# Fitting an antibody to a C-type lectin domain

A surface that mixes exposed aromatic rings with charged and amide side chains poses a double problem: a binder must cover the rings while giving each polar group it buries a partner to replace water. Here an antibody Fv faces such a site on a C-type lectin domain-containing protein from Oryzias. All structures and binding effects below are inferred by computation, not observed.

Target: MKPESKPCSIFVYHSFKGKRCPEGWMRFGSSCYSKSTGNRTWIDSRSFCQFVRSDLLVVNSKEEQEFVSTLNQNAESWIGLYVQWSSQKHEWKWVDGSPLTEPFWDEGISKDPYYNDAVFLSAQGKLTQQNKGFNRNWICEKQTKL

Starting antibody: VH: QVQLQESGPGLVKPSETLSLTCTVSGFTSKHFRLHWVRQAPGKGLEWLGVIDYLGEKKYNTPFTSRLTISVDTSKNQFSLKLSSVTAADTAVYYCARLKGSYLEHWGQGTLVTVSS VL: EIVLTQSPDFQSVTPKEKVTITCRASQSVEPALHWYQQKPDQSPKLLIKHASTLVSGIPSRFSGSGSGTDFTLTINSLEAEDAATYYCQQGYGVSVTFGQGTKLEIK

Structure prediction before any mutation:
Amino acid sequence: MKPESKPCSIFVYHSFKGKRCPEGWMRFGSSCYSKSTGNRTWIDSRSFCQFVRSDLLVVNSKEEQEFVSTLNQNAESWIGLYVQWSSQKHEWKWVDGSPLTEPFWDEGISKDPYYNDAVFLSAQGKLTQQNKGFNRNWICEKQTKL
Amino acid sequence: QVQLQESGPGLVKPSETLSLTCTVSGFTSKHFRLHWVRQAPGKGLEWLGVIDYLGEKKYNTPFTSRLTISVDTSKNQFSLKLSSVTAADTAVYYCARLKGSYLEHWGQGTLVTVSS
Amino acid sequence: EIVLTQSPDFQSVTPKEKVTITCRASQSVEPALHWYQQKPDQSPKLLIKHASTLVSGIPSRFSGSGSGTDFTLTINSLEAEDAATYYCQQGYGVSVTFGQGTKLEIK
């Protein structure tokens, strides 16, 4: 059983599968998500996610972006996209090593980024770059348990 | 190709507010980050603060109570206001564009003298 | 706050000699350390970026080295036009800071 939408009435199935997400985390597809209530720098936000056996959000699809925008509820939240600066080369990198793909380039992200930048999800659900040193909410993601 | 131009009054009386504008040409981007730096006569460079195209800003600690930096992206204009000035605020004021982690483009600077 | 300390504050040197200016950071600034030249009544001019990358148009007698907290600007075979004040600058975080400056004069 996969619960596609959870916010309405919640009691509907009596078959007992193991839990798919930790308590307090939201499920979408094969992943679990948690939005912070506090604010931290990008580095500290990532450290928090890793401490709870996760990492910062990686957006793999437009459907996922729409879901996390709803979770974000008008906040500005750090996600797992950052500038890797090595060998004199600026490269946007997801925390899982995935490449940034064409549908996610928008007005908020520059191909000539600043050295110490990362990306947050804006109140309007747009990917937006900023220096890692600013404090924002954050979103952690981990895979569902079998 | 990017040009920055500081402007404002060259003379300000003590206790008043110093007000400067930096106009940017040759570059239009929602990723622009502008720094303000000053240099008192015969002294070194002193960083004042930074503002980005989103209006997010950071001030150098000694100035947090007196400094206001703002941006009008529709006019490519950045403003600096420094309140309650004294003779110690006499300096050449620069605006400069950040690229990567260094200040690549500088305005020519404008001297502001604080004197009765 | 990251503090940059340059050495020396002032140096009088003979033309054609080698000049070394150091910059020490209070914490690692990897590799966001940059060098500027400023002549009287002019804006600062970027010479070296990322510790060691020479900016296009800057003479090859200028070089930079270092990592972590310790950085060096070197002028090989000083020319008369190199009389100026030199600054290091860090851009590691949101804030930018400068060293106090090193003034070079030619004998």

Numbering is sequential along each chain and follows no antibody scheme. Binder residues are marked heavy or light; all others belong to the target. Each mutant is made from, and compared with, the best design so far, called the reference.

1. Should the binder carry heavy His31 to Asn and heavy Gly100 to Lys, its predicted affinity falls sharply. The histidine lies against Gly108, Ile109, Ser110 and Gln129 and hydrogen bonds to the Glu107 backbone, while the glycine grazes Tyr114 and Tyr115. No reliable complex emerges, so lost packing and crowding by lysine are only possible explanations.

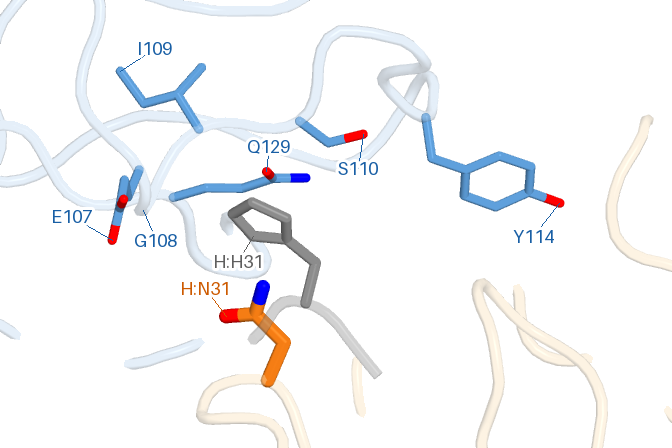
Heavy His31 to Asn near target Glu107, Ser110 and Gln129, with the old side chain gray, the new one orange and target residues blue. Here and below, any dashes link polar atoms that lie close in one sampled model; a bond that most other predictions lack is treated as absent in the text.

2. With heavy Leu54 to Asp and heavy Leu98 to Ile, the computed binding outlook is strongly negative. Heavy Leu54 only brushes Thr128, whereas heavy Leu98 rests on Tyr114. The mutant cannot be placed with confidence; either the new charge or the shifted branch point could be responsible.

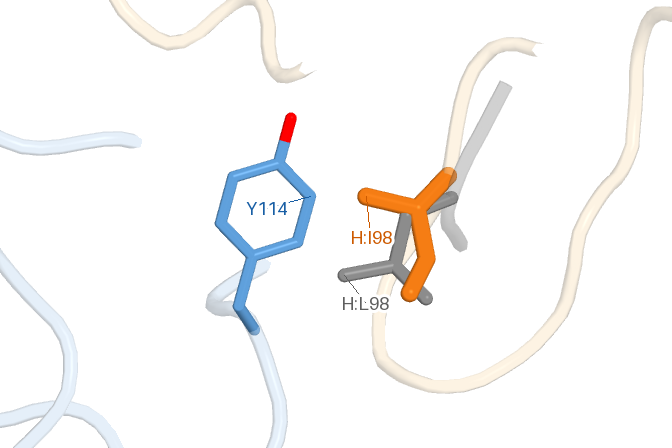
Heavy Leu98 to Ile beside target Tyr114.

3. For heavy Lys99 to Tyr and heavy Gly100 to Ser, predicted binding is higher. Both old residues hardly reach the target. Now the tyrosine lies against Asp112 and hydrogen bonds to it, and the serine bonds to His90. Nearby, heavy Tyr53 gains a bond to the Gln129 backbone, while heavy Arg33 loses those to Tyr114 and Gln130. Hydroxyl groups seem to suit this polar edge, and both swaps enter the reference.

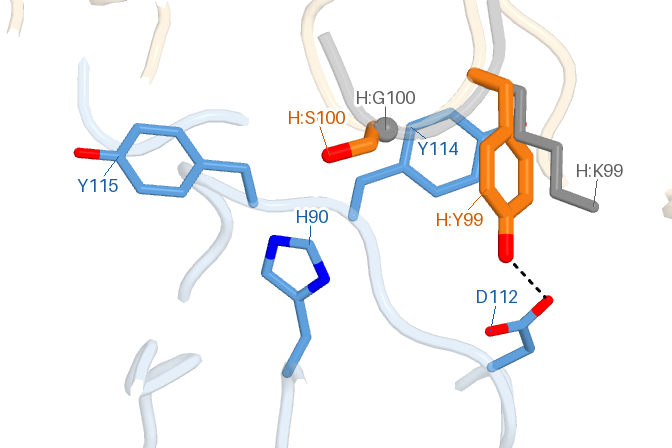
Heavy Lys99 to Tyr and heavy Gly100 to Ser among target His90, Asp112, Tyr114 and Tyr115.

4. Assessed with heavy Leu98 to Arg and light Gly93 to Lys, the binder is predicted to fall far below the reference. The leucine touches Tyr114 and bonds to it through the backbone; the glycine skims Asn116 and Asn131. Long cations may not fit here, though there is no dependable structure to check.

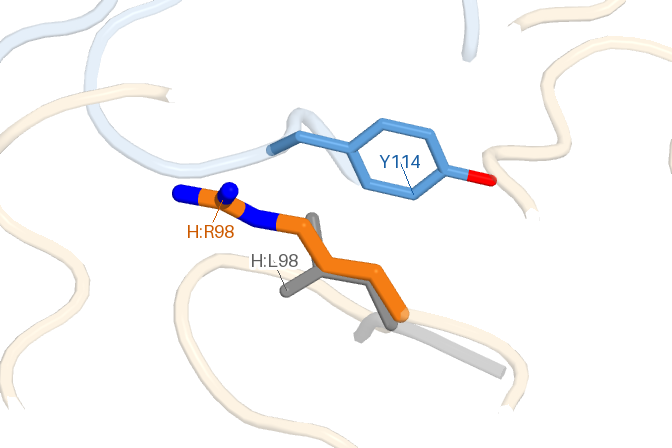
Heavy Leu98 to Arg beside target Tyr114.

5. Following heavy Arg33 to Leu and light His50 to Asn, modelled binding is severely impaired. The arginine covers Tyr114 and forms a salt bridge with Asp117, and the histidine leans on Trp85. The new contacts are uncertain, but leucine cannot pair with a carboxylate, and asparagine offers an indole less surface.

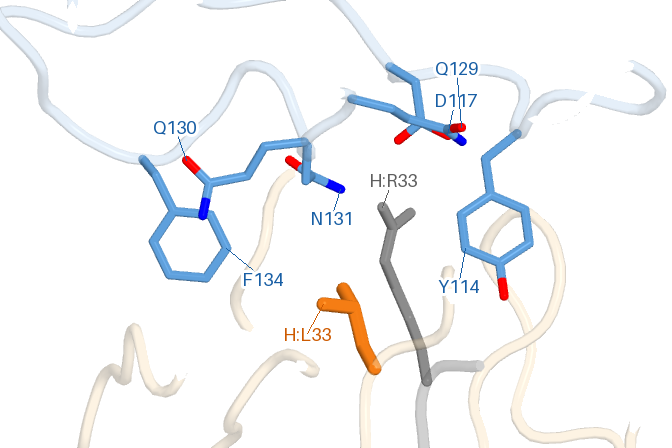
Heavy Arg33 to Leu near target Tyr114, Asp117 and Gln130.

6. The mutant with heavy Ser101 to Tyr and light Val94 to His is dropped, with far weaker predicted binding. The serine sits against Tyr115, and the valine against Asn131, Gly133 and Phe134. Rings may overfill these spaces, and no convincing bound arrangement appears.

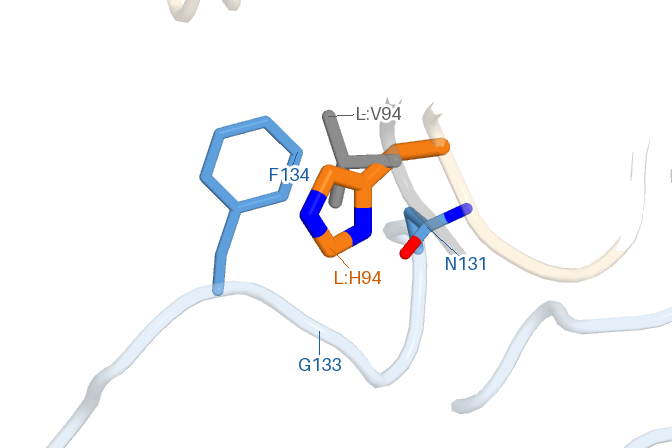
Light Val94 to His beside target Asn131, Gly133 and Phe134.

7. Should the binder carry heavy Asp52 to Glu and heavy Glu56 to Gln, its expected affinity drops steeply. Both original acids hydrogen bond to Gln130, and heavy Glu56 also meets Phe134 and pairs with Arg136. Lengthening one acid and neutralizing the other plausibly upsets this network, although the resulting geometry is unresolved.

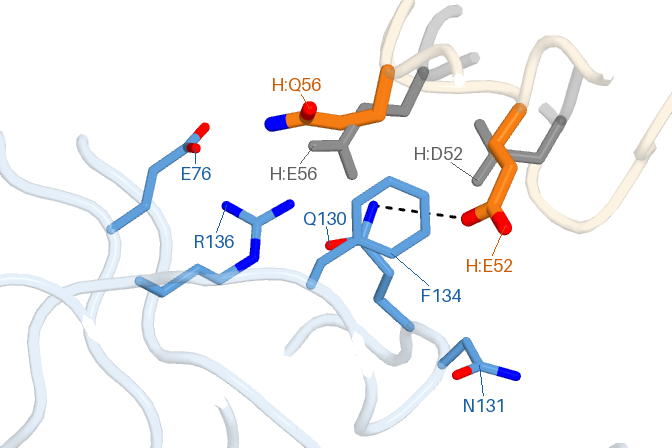
Heavy Asp52 to Glu and heavy Glu56 to Gln near target Gln130, Phe134 and Arg136.

8. With heavy His31 to Asn and heavy Leu98 to Asp, the predicted binding outlook is very poor. The swaps remove the ring lying along Gly108 to Ser110 and the hydrocarbon covering Tyr114. No trustworthy complex results, perhaps partly because a carboxylate is costly to bury against an aromatic ring.

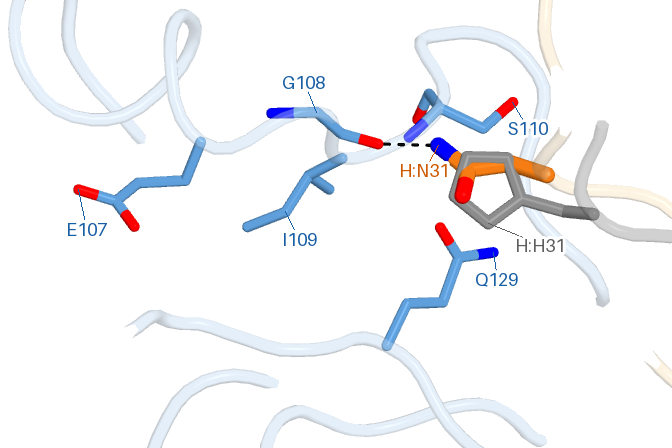
Heavy His31 to Asn near target Gly108, Ile109, Ser110 and Gln129.

9. For heavy Glu56 to Val and light Ala32 to Trp, computed binding is much lower. Valine cannot reproduce the acid's bonds to Gln130 and Arg136, and tryptophan may be too large where alanine meets Tyr115. Without a credible bound structure, either could be the cause.

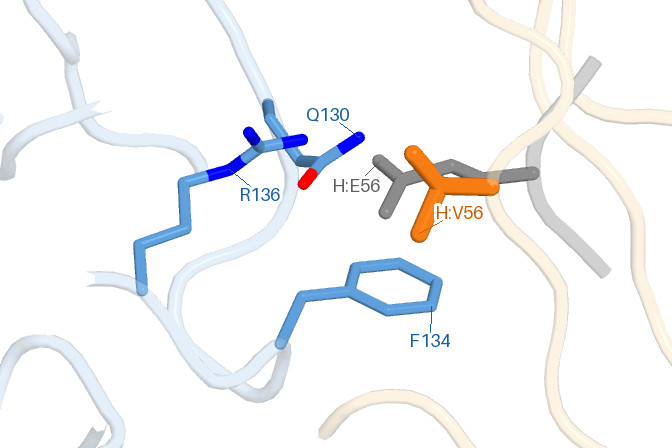
Heavy Glu56 to Val beside target Gln130, Phe134 and Arg136.

10. Assessed with heavy Glu56 to Asp and light Val94 to Thr, the binder is predicted to underperform the reference. Aspartate retains the contacts with Gln130, Phe134 and Arg136, and threonine those with Asn131, Gly133 and Phe134, so local contacts do not explain the decline. Elsewhere, heavy Tyr53 and heavy Tyr99 lose hydrogen bonds, while heavy Arg33 regains its bond to Gln130.

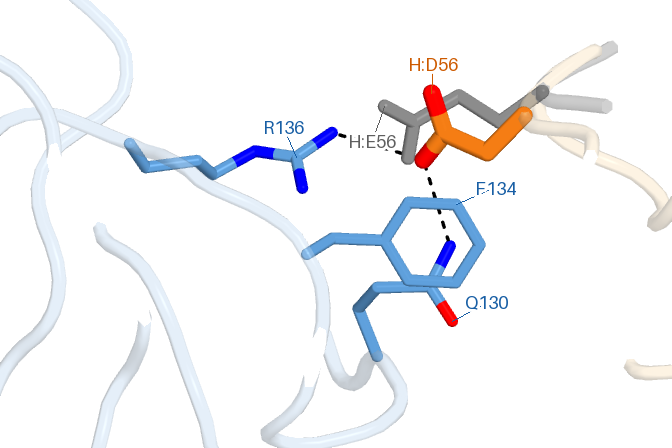
Heavy Glu56 to Asp beside target Gln130, Phe134 and Arg136.

11. Following heavy Phe32 to Trp and heavy Asp52 to Arg, the modelled complex shows impaired binding. The phenylalanine grazes Tyr114, but tryptophan finds no lasting contact. Arginine gives up the aspartate's hydrogen bond to Gln130 and merely skirts that region, suggesting that a short acceptor fits better.

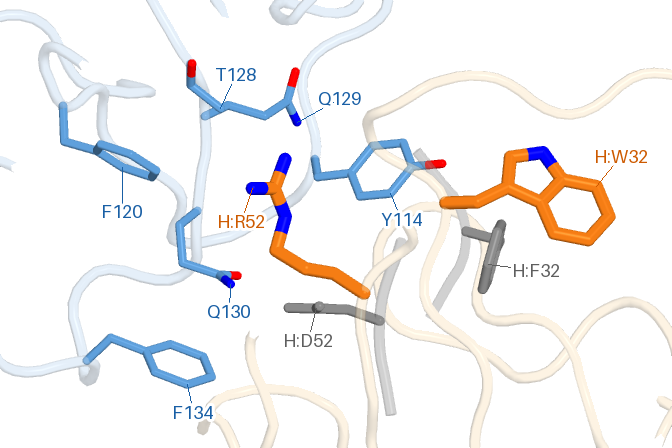
Heavy Phe32 to Trp and heavy Asp52 to Arg near target Tyr114, Phe120 and Gln130.

12. The mutant with heavy His31 to Asn and heavy Ser100 to Lys is set aside, as it is expected to bind far worse. Asparagine keeps only a faint touch on Gly108. Lysine trades the His90 bond for a salt bridge with Asp112 and contact with Tyr114, but the antibody shifts, and heavy Arg33 loses Tyr114 and Asp117. The new ion pair apparently cannot repay these losses.

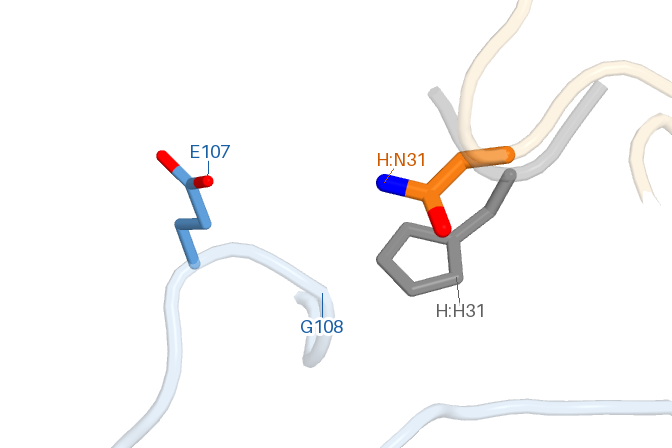
Heavy His31 to Asn near target Glu107 and Gly108, with the reference overlaid on the mutant's pose.

13. Should the binder carry heavy Arg33 to Lys and heavy Ser101 to Arg, its predicted affinity falls greatly. Lysine keeps the charge but lacks the flat guanidinium that may suit Tyr114 and Asp117, while arginine adds bulk where serine meets Tyr115. The mutant's placement is too uncertain to confirm either explanation.

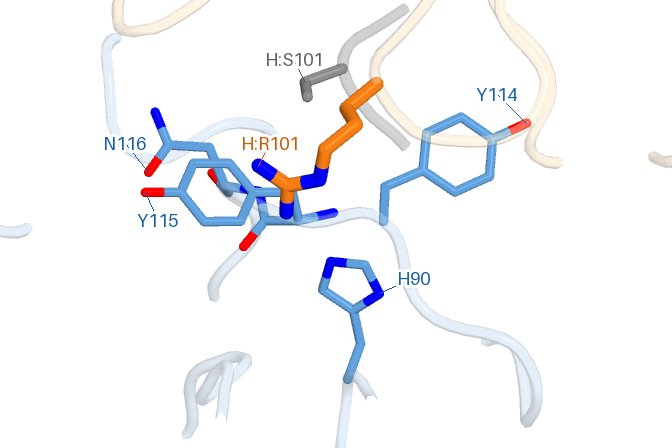
Heavy Ser101 to Arg near target His90, Tyr114 and Tyr115, with the mutant overlaid on the reference's pose.

14. With heavy Glu56 to Asp and light Pro31 to Phe, the computed binding outlook is positive. Aspartate again preserves the glutamate's contacts. The proline touches Trp85 and Tyr115; phenylalanine stays on Trp85 and makes a backbone hydrogen bond to Tyr115, possibly through the amide hydrogen that proline lacks. Mutant 10 shares the aspartate, which hints that phenylalanine helps, but neither swap is tested alone. Both join the reference.

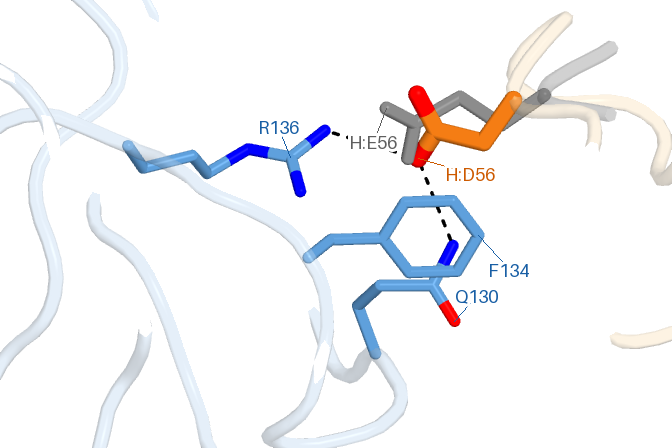
Heavy Glu56 to Asp with target Gln130, Phe134 and Arg136.

15. For heavy His31 to Leu and heavy Lys57 to Tyr, modelled binding is higher. Leucine forgoes the histidine's hydrogen bonds yet still rests on Ser110 and Gln129, so packing may matter more here than polarity. Tyrosine, like lysine, scarcely reaches Phe134. The gain may be indirect, since heavy Tyr99 recovers the Asp112 bond lost in mutant 14 and heavy Ser100 settles against Tyr114. Both swaps are carried forward.

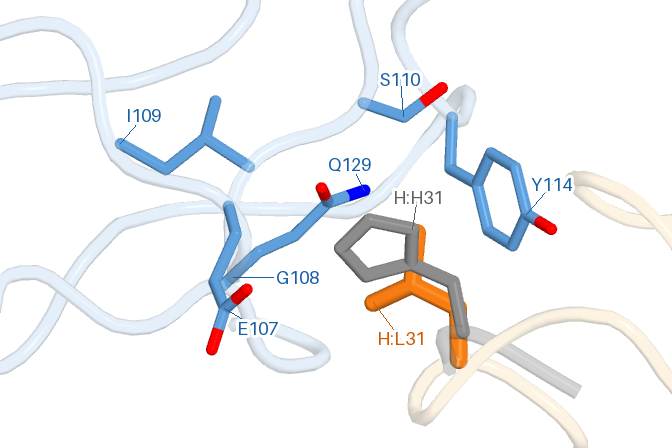
Heavy His31 to Leu near target Ser110, Tyr114 and Gln129.

16. Assessed with heavy Arg33 to Asn and light Ala32 to Phe, the binder is predicted to trail the reference by a wide margin. Short, neutral asparagine is unlikely to span Tyr114, Asp117 and Gln130 as arginine does, and phenylalanine may crowd Tyr115. No well-defined complex is obtained.

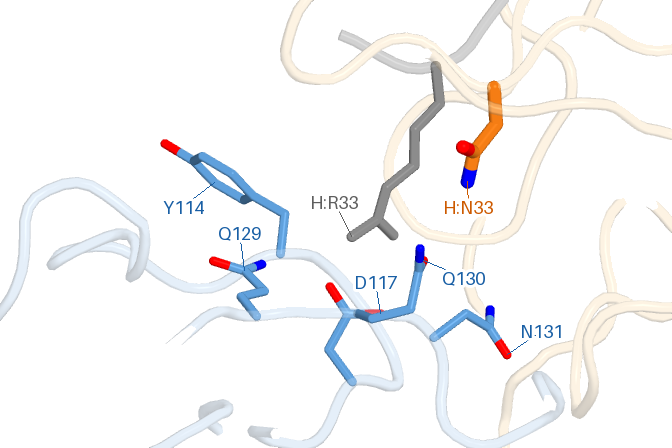
Heavy Arg33 to Asn near target Tyr114, Asp117 and Gln130.

17. Following heavy Arg33 to Lys and heavy Ser100 to His, the complex shows weaker predicted binding. Lysine holds Gln130 but loses Tyr114 and the Asp117 salt bridge. Histidine stays on Tyr114 and bonds to Asp112 instead of the Tyr115 backbone, while light Phe31 loses its packing. Positive charge alone seems insufficient at heavy position 33.

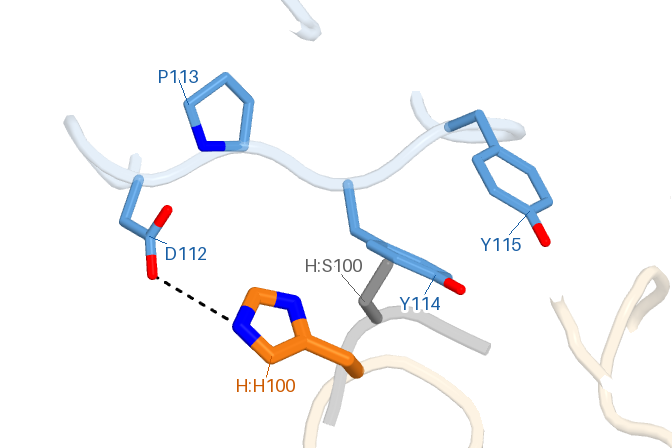
Heavy Ser100 to His among target Asp112, Pro113, Tyr114 and Tyr115.

The best design is mutant 15, which has a confidently modelled interface and is predicted to bind far better than the start. It carries heavy Leu31, heavy Asp56, heavy Tyr57, heavy Tyr99, heavy Ser100 and light Phe31.

Final antibody: VH: QVQLQESGPGLVKPSETLSLTCTVSGFTSKLFRLHWVRQAPGKGLEWLGVIDYLGDYKYNTPFTSRLTISVDTSKNQFSLKLSSVTAADTAVYYCARLYSSYLEHWGQGTLVTVSS VL: EIVLTQSPDFQSVTPKEKVTITCRASQSVEFALHWYQQKPDQSPKLLIKHASTLVSGIPSRFSGSGSGTDFTLTINSLEAEDAATYYCQQGYGVSVTFGQGTKLEIK

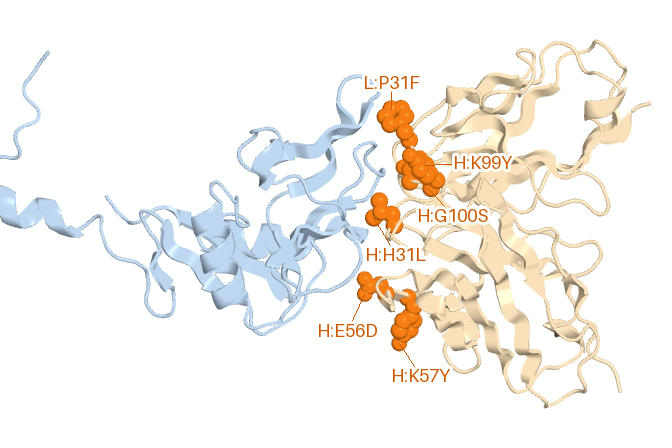
The final complex, with the target pale blue, the binder pale orange and side chains that differ from the start as orange spheres.

The predictions favor a polar core in which heavy Arg33 pairs with Asp117, heavy Asp52 bonds to Gln130, and an acid at heavy 56 meets Arg136. Around it they favor nonpolar packing, with leucines at heavy 31, 54 and 98, light Phe31 on Trp85 and Tyr115, and light Val94 on Phe134. Hydroxyl-bearing side chains at heavy 99 and 100 appear to suit the target loop from Asp112 to Tyr115.

They disfavor replacing heavy Arg33, neutralizing heavy 56, asparagine at heavy 31, charge at heavy 98, lysine at heavy 100, and bulk at heavy 101 or light 32 beside Tyr115. Because every mutant pairs two swaps, each preference for a single position remains an inference.